# Designing a nanobody against ribosomal protein bS20

The target is small ribosomal subunit protein bS20 from Candidatus Omnitrophota.

Target sequence: MPQRKCASKRLRVDKTRSLANAEKRSQIKKEIKNFRSLVTQGKIDEAKAQLKAVFAKLDRAVSKGILHKNTASRRKSYLSRVLNKKA

Starting nanobody, numbered sequentially along the chain: QVQLVESGGGVVQPGRSLRLSCAASGSTSNIFIMGWYRQAPGKQRELVASILIGYGKTNYADSVKGRFTISRDNSKNTMYLQMNSLKPEDTAVYYCYASSANLRLRLRLNINDYWGQGTQVTVSS

A model of the two together, with the target as the first chain:
């Protein structure tokens, strides 16, 4: 257990922030899964809107330090390829 | 960038058929979907049918399922809507639609929507 009040507060705040960031990463993963589902169902207007929303969330996650920029870039490239897949 | 030109509209009696065509030209390599919307007088524009270019997956409005068929010539940038068993409620201006998606500099998503000029379909006695 931390012995100092400052250190104990920092540990509790860091844990809370880490859990919140993990939840936000999980939300992004669910939205990517939803995008893929919309594409395979042929719900194109919804898929376009979802793609734009996921791109915006990826950008925000990078700016807030929730995701590394390289991870976000790989996910953006993946999402674009899903949409532009050739048979 | 992308130009869409519809053809095939006209006036027909109920129960008859029409085939709409949409030719796409220009920068067509990033088109991922094509489709048909329609707008009847006093109504909002609605999706009639769409086709995902890479997957071949089609989607239809409930009101046209089993009567309309969307198809595409793989060797050309031409899309078709076969409209069978036409009803007076199918009367509308039909618009060809396409959308492209590409990644621009710094992986910025660029989605562009393209519309044709519309072709009138009138189903009446």
């Amino acid at each position: 257990m931390p012995q100092r009040k400052c250190a104990s507060k920092r540990l509790r705040v860091d844990k809370t922030r880490s859990l919140a960031n993990a939840e936000k990463r999980s939300q992004i993963k669910k939205e990517i899964k939803n995008f893929r589902s919309l594409v395979t169902q042929g719900k194109i207007d919804e898929a376009k809107a979802q793609l734009k929303a996921v791109f915006a969330k990826l950008d925000r996650a990078v700016s807030k330090g929730i995701l590394h920029k390289n991870t976000a870039s790989r996910r953006k490239s993946y999402l674009s390829r899903v949409l532009n897949k050739k048979a | 960038q992308v130009q869409l030109v519809e053809s095939g509209g006209g006036v027909v009696q109920p129960g008859r058929s029409l085939r709409l065509s949409c030719a796409a030209s220009g920068s067509t390599s990033n088109i991922f979907i094509m489709g048909w919307y329609r707008q009847a007088p006093g109504k909002q524009r609605e999706l009639v049918a769409s086709i995902l270019i890479g997957y071949g997956k089609t989607n239809y409005a409930d009101s046209v399922k089993g009567r309309f068929t969307i198809s595409r010539d793989n060797s050309k940038n031409t899309m078709y809507l076969q409209m069978n068993s036409l009803k007076p409620e199918d009367t509308a201006v039909y618009y060809c639609y396409a959308s492209s998606a590409n990644l621009r500099l710094r992986l910025r998503l660029n989605i562009n929507d393209y519309w044709g000029q519309g072709t009138q379909v009138t189903v009446s006695s």

All structures are computer models, and all effects on binding are predicted from them, not measured.

## Round 1

Problem: Binder Tyr55, in CDR2, contacts target Val39 and Lys85 and hydrogen-bonds to the Val82 backbone. What does Y55L do?

Solution: It is predicted to be deleterious, so the starting design stays. The variant cannot be placed reliably. Leucine's side chain cannot hydrogen-bond, which may matter in this setting.

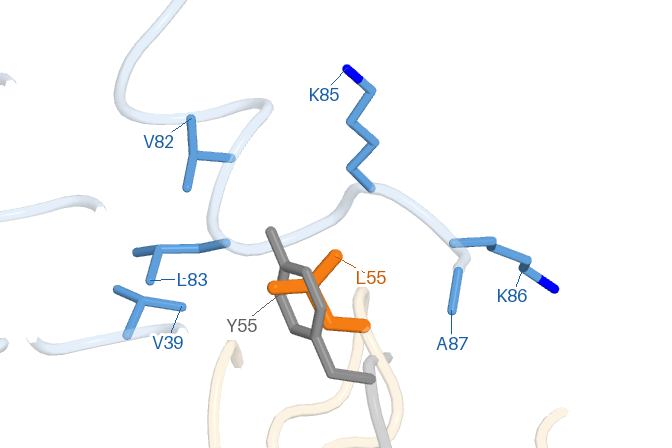
Y55L near target Val39, Val82 and Lys85, with the old side chain gray, the new one orange and target residues blue. The close-ups each come from a single predicted structure, whose polar contacts are dashed; a bond that most other predictions lack is treated as absent in the text.

## Round 2

Problem: Binder Ile31 (CDR1) has no steady contact, while Leu103 (CDR3) rests on target Phe55 and Ser80. How does I31M+L103M fare?

Solution: The pair scores below the starting design and is dropped. Its binding geometry is uncertain, leaving no contacts to explain the result.

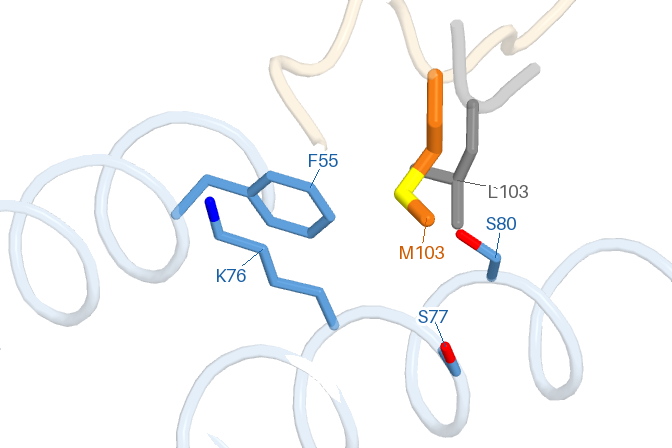
L103M near target Phe55 and Ser80.

## Round 3

Problem: Binder Gly54 shares a backbone hydrogen bond with target Ala87, Tyr55 contacts Val39, Val82 and Lys85, Lys57 meets Gln41, and Ala101 grazes Leu83 and Asn84. What follows from G54R+Y55R+K57R+A101L?

Solution: The set is predicted to be beneficial and becomes the running best. Arg54 contacts target Asn84, and Leu101 reaches Ser80. Arg55 hydrogen-bonds to the backbones of Val82 and Lys85, and Arg57 to that of Thr40. Arginine's long reach may suit these exposed backbone groups, though no substitution can be credited alone.

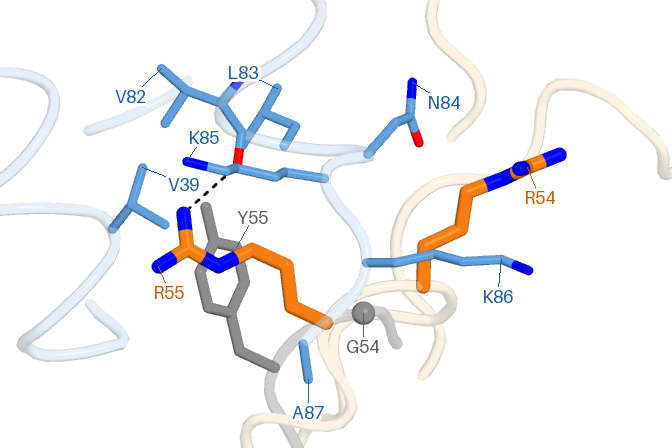
Y55R and G54R near target Val82, Asn84, Lys85 and Ala87.

## Round 4

Problem: Binder Ile33, in CDR1, lies against target Ile44. What is the effect of I33V?

Solution: Valine is predicted to be advantageous and is carried forward. It keeps the Ile44 contact, while binder Leu52 gains Ile44 and Arg55 gains Val39 and Leu83. One fewer carbon may let neighboring residues settle closer.

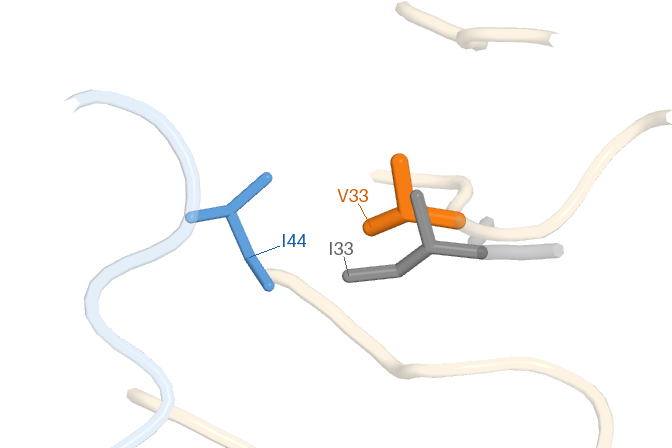
I33V beside target Ile44.

## Round 5

Problem: Binder Arg54 contacts target Asn84 and Lys86, and Ser99 brushes Lys48. Leu103 covers Phe55 and Ser80, and Leu109 covers Leu51, Lys52 and Phe55. How does R54K+S99G+L103F+L109N compare?

Solution: It scores far below the running best and is discarded. The binder shifts position. Lys54 hydrogen-bonds to target Asn84, but Phe103 only skims Ser80, and Gly99 and Asn109 have no steady partners. Polar asparagine probably suits the hydrophobic Leu51 and Phe55 patch poorly.

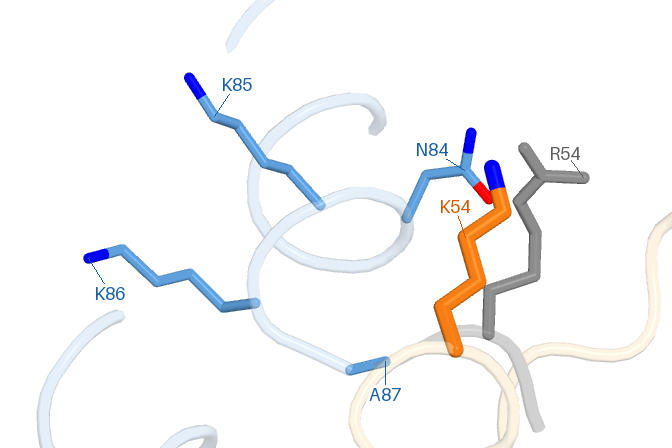
R54K near target Asn84, Lys86 and Ala87.

## Round 6

Problem: The same binder positions face target Asn84, Lys48 and the Phe55 patch. What about R54V+S99G+L103T+L109P?

Solution: This set is predicted to be severely damaging and is not kept. No dependable placement emerges. Losing both leucines may strip away hydrophobic cover, and proline may distort CDR3.

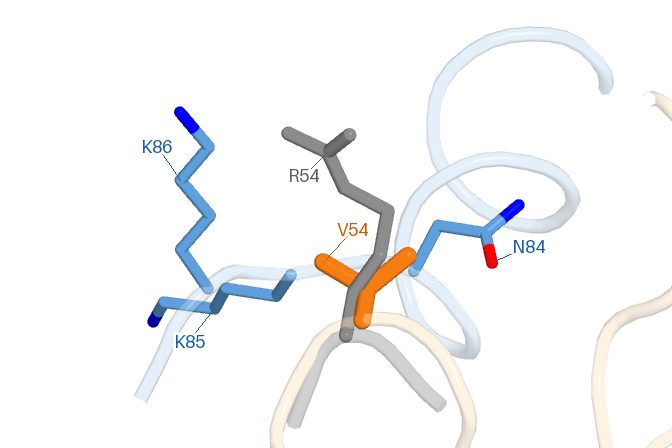
R54V, laid onto the earlier design's pose, near target Asn84, Lys85 and Lys86.

## Round 7

Problem: Binder Ser50 (CDR2) lightly touches target Gly42 and Ile44, and Leu109 spans Leu51, Lys52 and Phe55. How does S50N+L109F fare?

Solution: The pair is predicted to be strongly deleterious, so the running best stands. Asn50 only grazes target Ile44, and Phe109 keeps Lys52 and Phe55 but loses Leu51. Binder Leu107 also loses Lys76. A flat ring may fit worse than branched leucine, although Asn50 could share the blame.

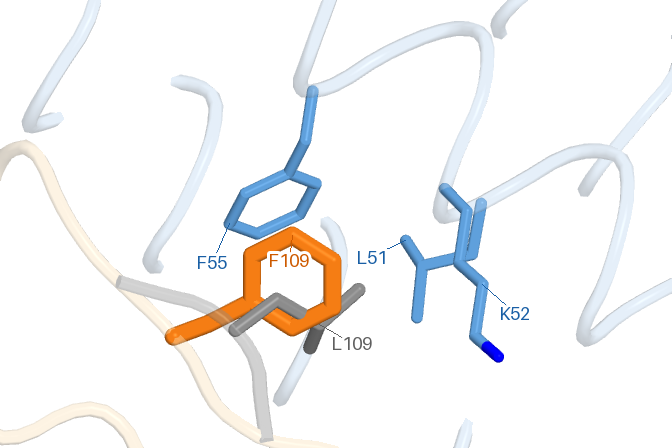
L109F near target Leu51, Lys52 and Phe55.

## Round 8

Problem: Binder Leu52 (CDR2) contacts target Ile44, and Leu107 (CDR3) contacts Ser73 and Lys76. What does L52G+L107F do?

Solution: Scoring above the running best, this variant replaces it. Phe107 keeps both partners, while Gly52 merely brushes target Ala87. Binder Phe32 gains Ile44, Leu47 gains Asp45, and Arg55 gives up its Val82 hydrogen bond. Glycine may let CDR2 rearrange, and the ring may cover more of Lys76's hydrocarbon stem.

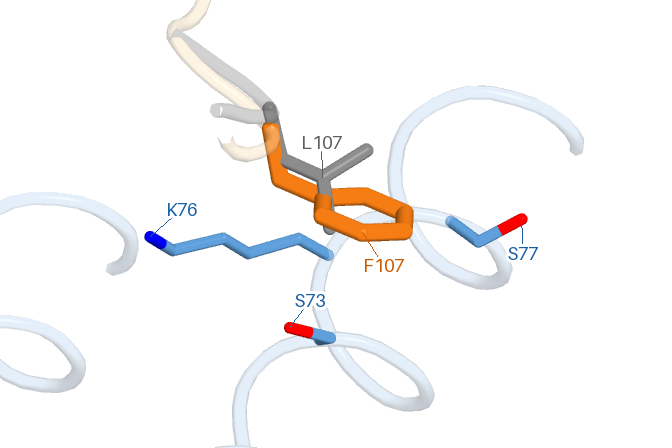
L107F near target Ser73 and Lys76.

## Round 9

Problem: Binder Val33 contacts target Ile44, Gly52 brushes Ala87, Arg55 meets Lys86 and Ala87, and Phe107 covers Ser73 and Lys76. What follows from V33I+G52F+R55Y+F107L?

Solution: The combination is predicted to be highly damaging and is set aside. Ile33 and Leu107 keep their partners, Phe52 reaches target Val39, and Tyr55 contacts Lys85 without the backbone bond to Ala87. Binder Phe32 loses Ile44, and Arg57 loses its bond to Lys86. Bulk at position 52 may unsettle CDR2.

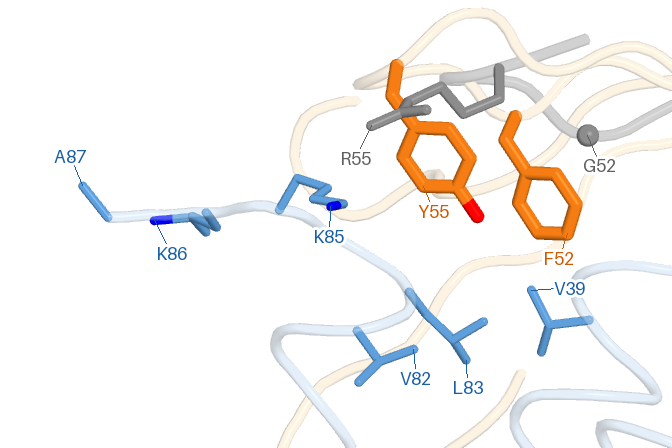
R55Y and G52F near target Val39, Lys85, Lys86 and Ala87.

## Round 10

Problem: Binder Gly52 and Gly56, both in CDR2, only skim target Ala87. How does G52I+G56D compare?

Solution: It scores below the running best, and both glycines stay. Ile52 contacts target Ile44, while Asp56 still only skims Ala87. Binder Phe32 loses Ile44 and Leu47 loses Asp45, suggesting that the new contact displaces more useful ones.

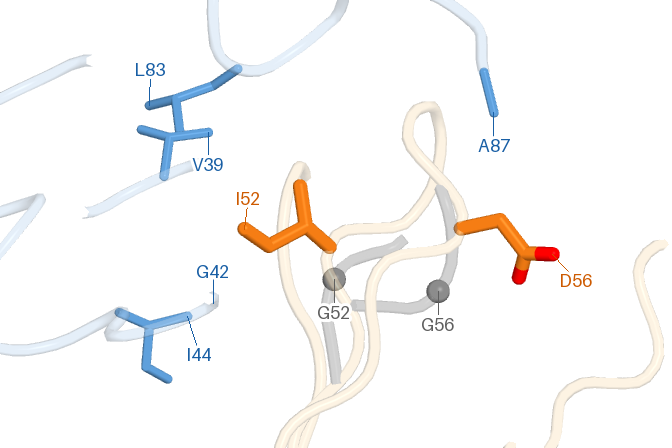
G52I and G56D near target Ile44 and Ala87.

## Round 11

Problem: Binder Phe32 contacts target Ile44, Lys48 and Leu83, and Arg55 lies near the like-charged Lys86. Asn59 meets Gly42 and Lys43, and Phe107 covers Ser73 and Lys76. What does F32L+R55E+N59D+F107S do?

Solution: The set is predicted to be very deleterious and is rejected. Leu32 trades target Lys48 for Ala87, Glu55 touches Lys86 without a salt bridge, Asp59 sits near the like-charged Glu46, and Ser107 makes only faint contact. Lost aromatic surface and new repulsion may both contribute.

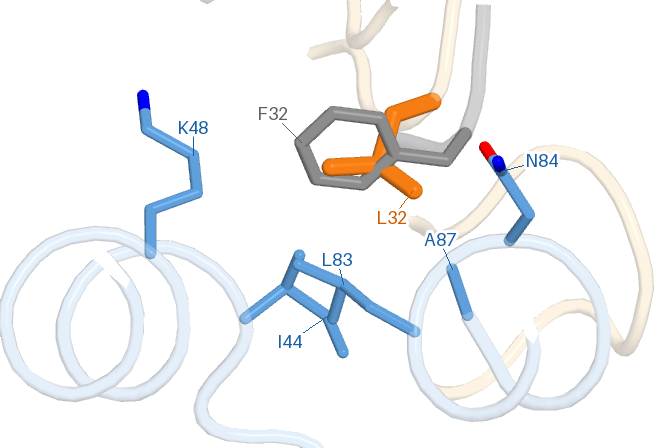
F32L near target Ile44, Lys48, Leu83 and Ala87.

## Round 12

Problem: Binder Gly52 makes only glancing contact with target Ala87. What is the effect of G52A alone?

Solution: Alanine is predicted to be deleterious, so glycine remains. Ala52 contacts target Ile44 and Ala87, but binder Arg57 no longer rests against Ala87. Even a methyl group may crowd the loop or restrict its backbone.

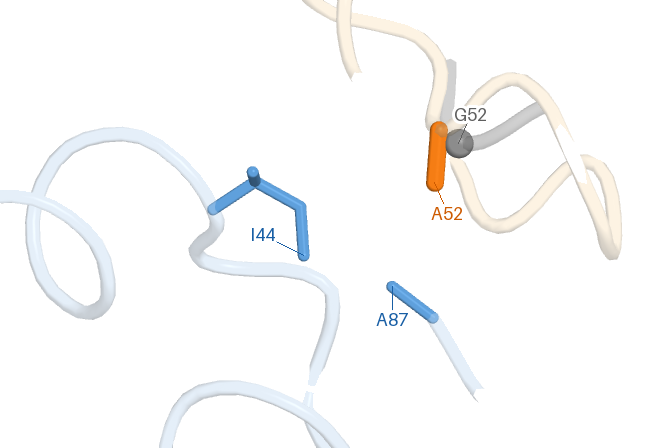
G52A near target Ile44 and Ala87.

## Round 13

Problem: Binder Ile53, in CDR2, just grazes target Ala87. How does I53D fare?

Solution: It is predicted to be neutral and is not adopted. Asp53 makes the same faint contact, so this peripheral side chain probably matters little to the interface.

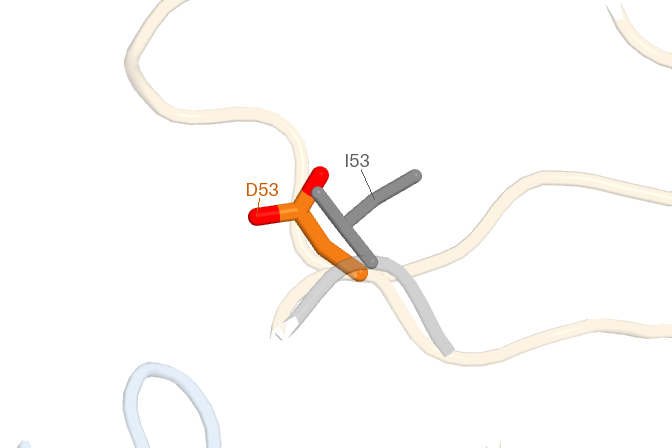
I53D, with no target residue close enough to be drawn.

## Round 14

Problem: Binder Phe32 contacts target Ile44, Lys48 and Leu83, Arg54 meets Lys85, Tyr97 hydrogen-bonds to Asp45, and Leu103 covers Phe55 and Ser80. What about F32I+R54K+Y97W+L103F?

Solution: This variant scores below the running best and is dropped. Lys54 adds a backbone bond to target Ala87, and Phe103 adds Lys76 and Ser77. However, Ile32 keeps only Leu83, and neither Trp97 nor binder Tyr37 hydrogen-bonds to Asp45. Those losses probably outweigh the gains.

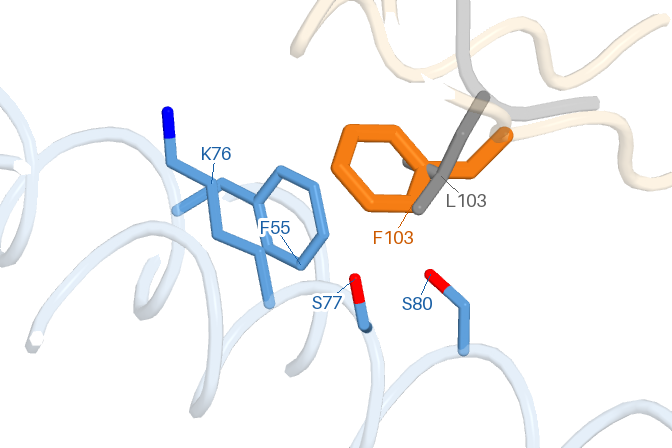
L103F near target Phe55, Lys76, Ser77 and Ser80.

## Round 15

Problem: Binder Phe107 lies against target Ser73 and Lys76. What does F107Y do?

Solution: Tyrosine is predicted to be tolerated, with no clear gain, so phenylalanine stays. The ring keeps both contacts, and the added hydroxyl appears to find no partner.

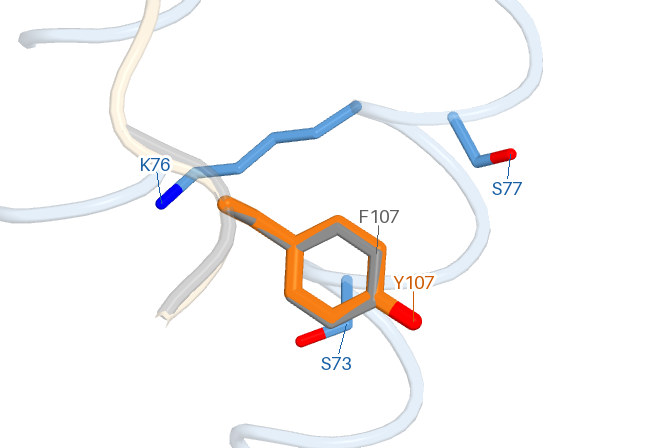
F107Y near target Ser73 and Lys76.

## Round 16

Problem: Binder Phe32 contacts target Ile44, Lys48 and Leu83, Val33 meets Ile44, Thr58 brushes Gln41 and Gly42, and Ile111 covers Lys48 and Lys52. How does F32Y+V33I+T58L+I111V compare?

Solution: It scores far below the running best and is not kept. Tyr32 loses target Lys48 and binder Asn59 loses Lys43, while Ile33, Leu58 and Val111 keep the same partners. Undoing I33V may contribute, but the contacts do not explain so large a drop.

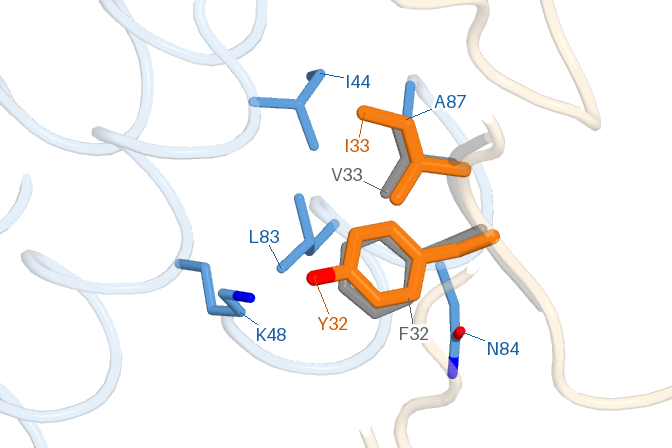
F32Y and V33I near target Ile44, Lys48 and Leu83.

## The final design

The best design comes from round 8 and carries I33V+L52G+G54R+Y55R+K57R+A101L+L107F. It scores far above the start, with a confidently modelled interface.

Final sequence: QVQLVESGGGVVQPGRSLRLSCAASGSTSNIFVMGWYRQAPGKQRELVASIGIRRGRTNYADSVKGRFTISRDNSKNTMYLQMNSLKPEDTAVYYCYASSLNLRLRFRLNINDYWGQGTQVTVSS

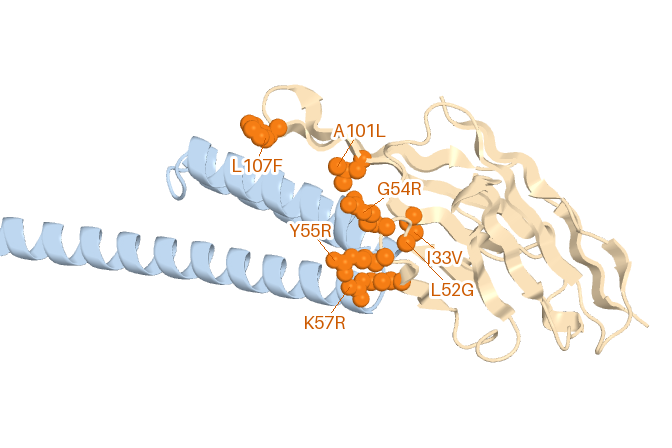
The final complex, with the target pale blue, the binder pale orange and side chains that differ from the start as orange spheres.

## What this target wants

The predictions favor hydrophobic cover over the target's helices. Binder Phe32 and Val33 meet Ile44, Leu101 meets Ser80 and Leu83, Leu103 and Leu109 share Phe55, and Ile111 lies along Lys48 and Lys52. At binder position 107, phenylalanine and tyrosine serve about equally against Ser73 and Lys76.

Polar partners complete the modelled interface. Binder Tyr37 and Tyr97 hydrogen-bond to target Asp45, while Ser99 hydrogen-bonds and Asp113 forms a salt bridge to Lys48. Binder arginines 54, 55 and 57 engage the target's C-terminal residues despite the lysines there, with Arg55 and Arg57 hydrogen-bonding to its backbone.

Single substitutions support valine over isoleucine at binder position 33 and glycine over alanine at 52, and suggest latitude at 53. The predictions also argue against bulk at 52 and against replacing Phe32, Leu103 or Leu109, although that evidence comes from combined substitutions.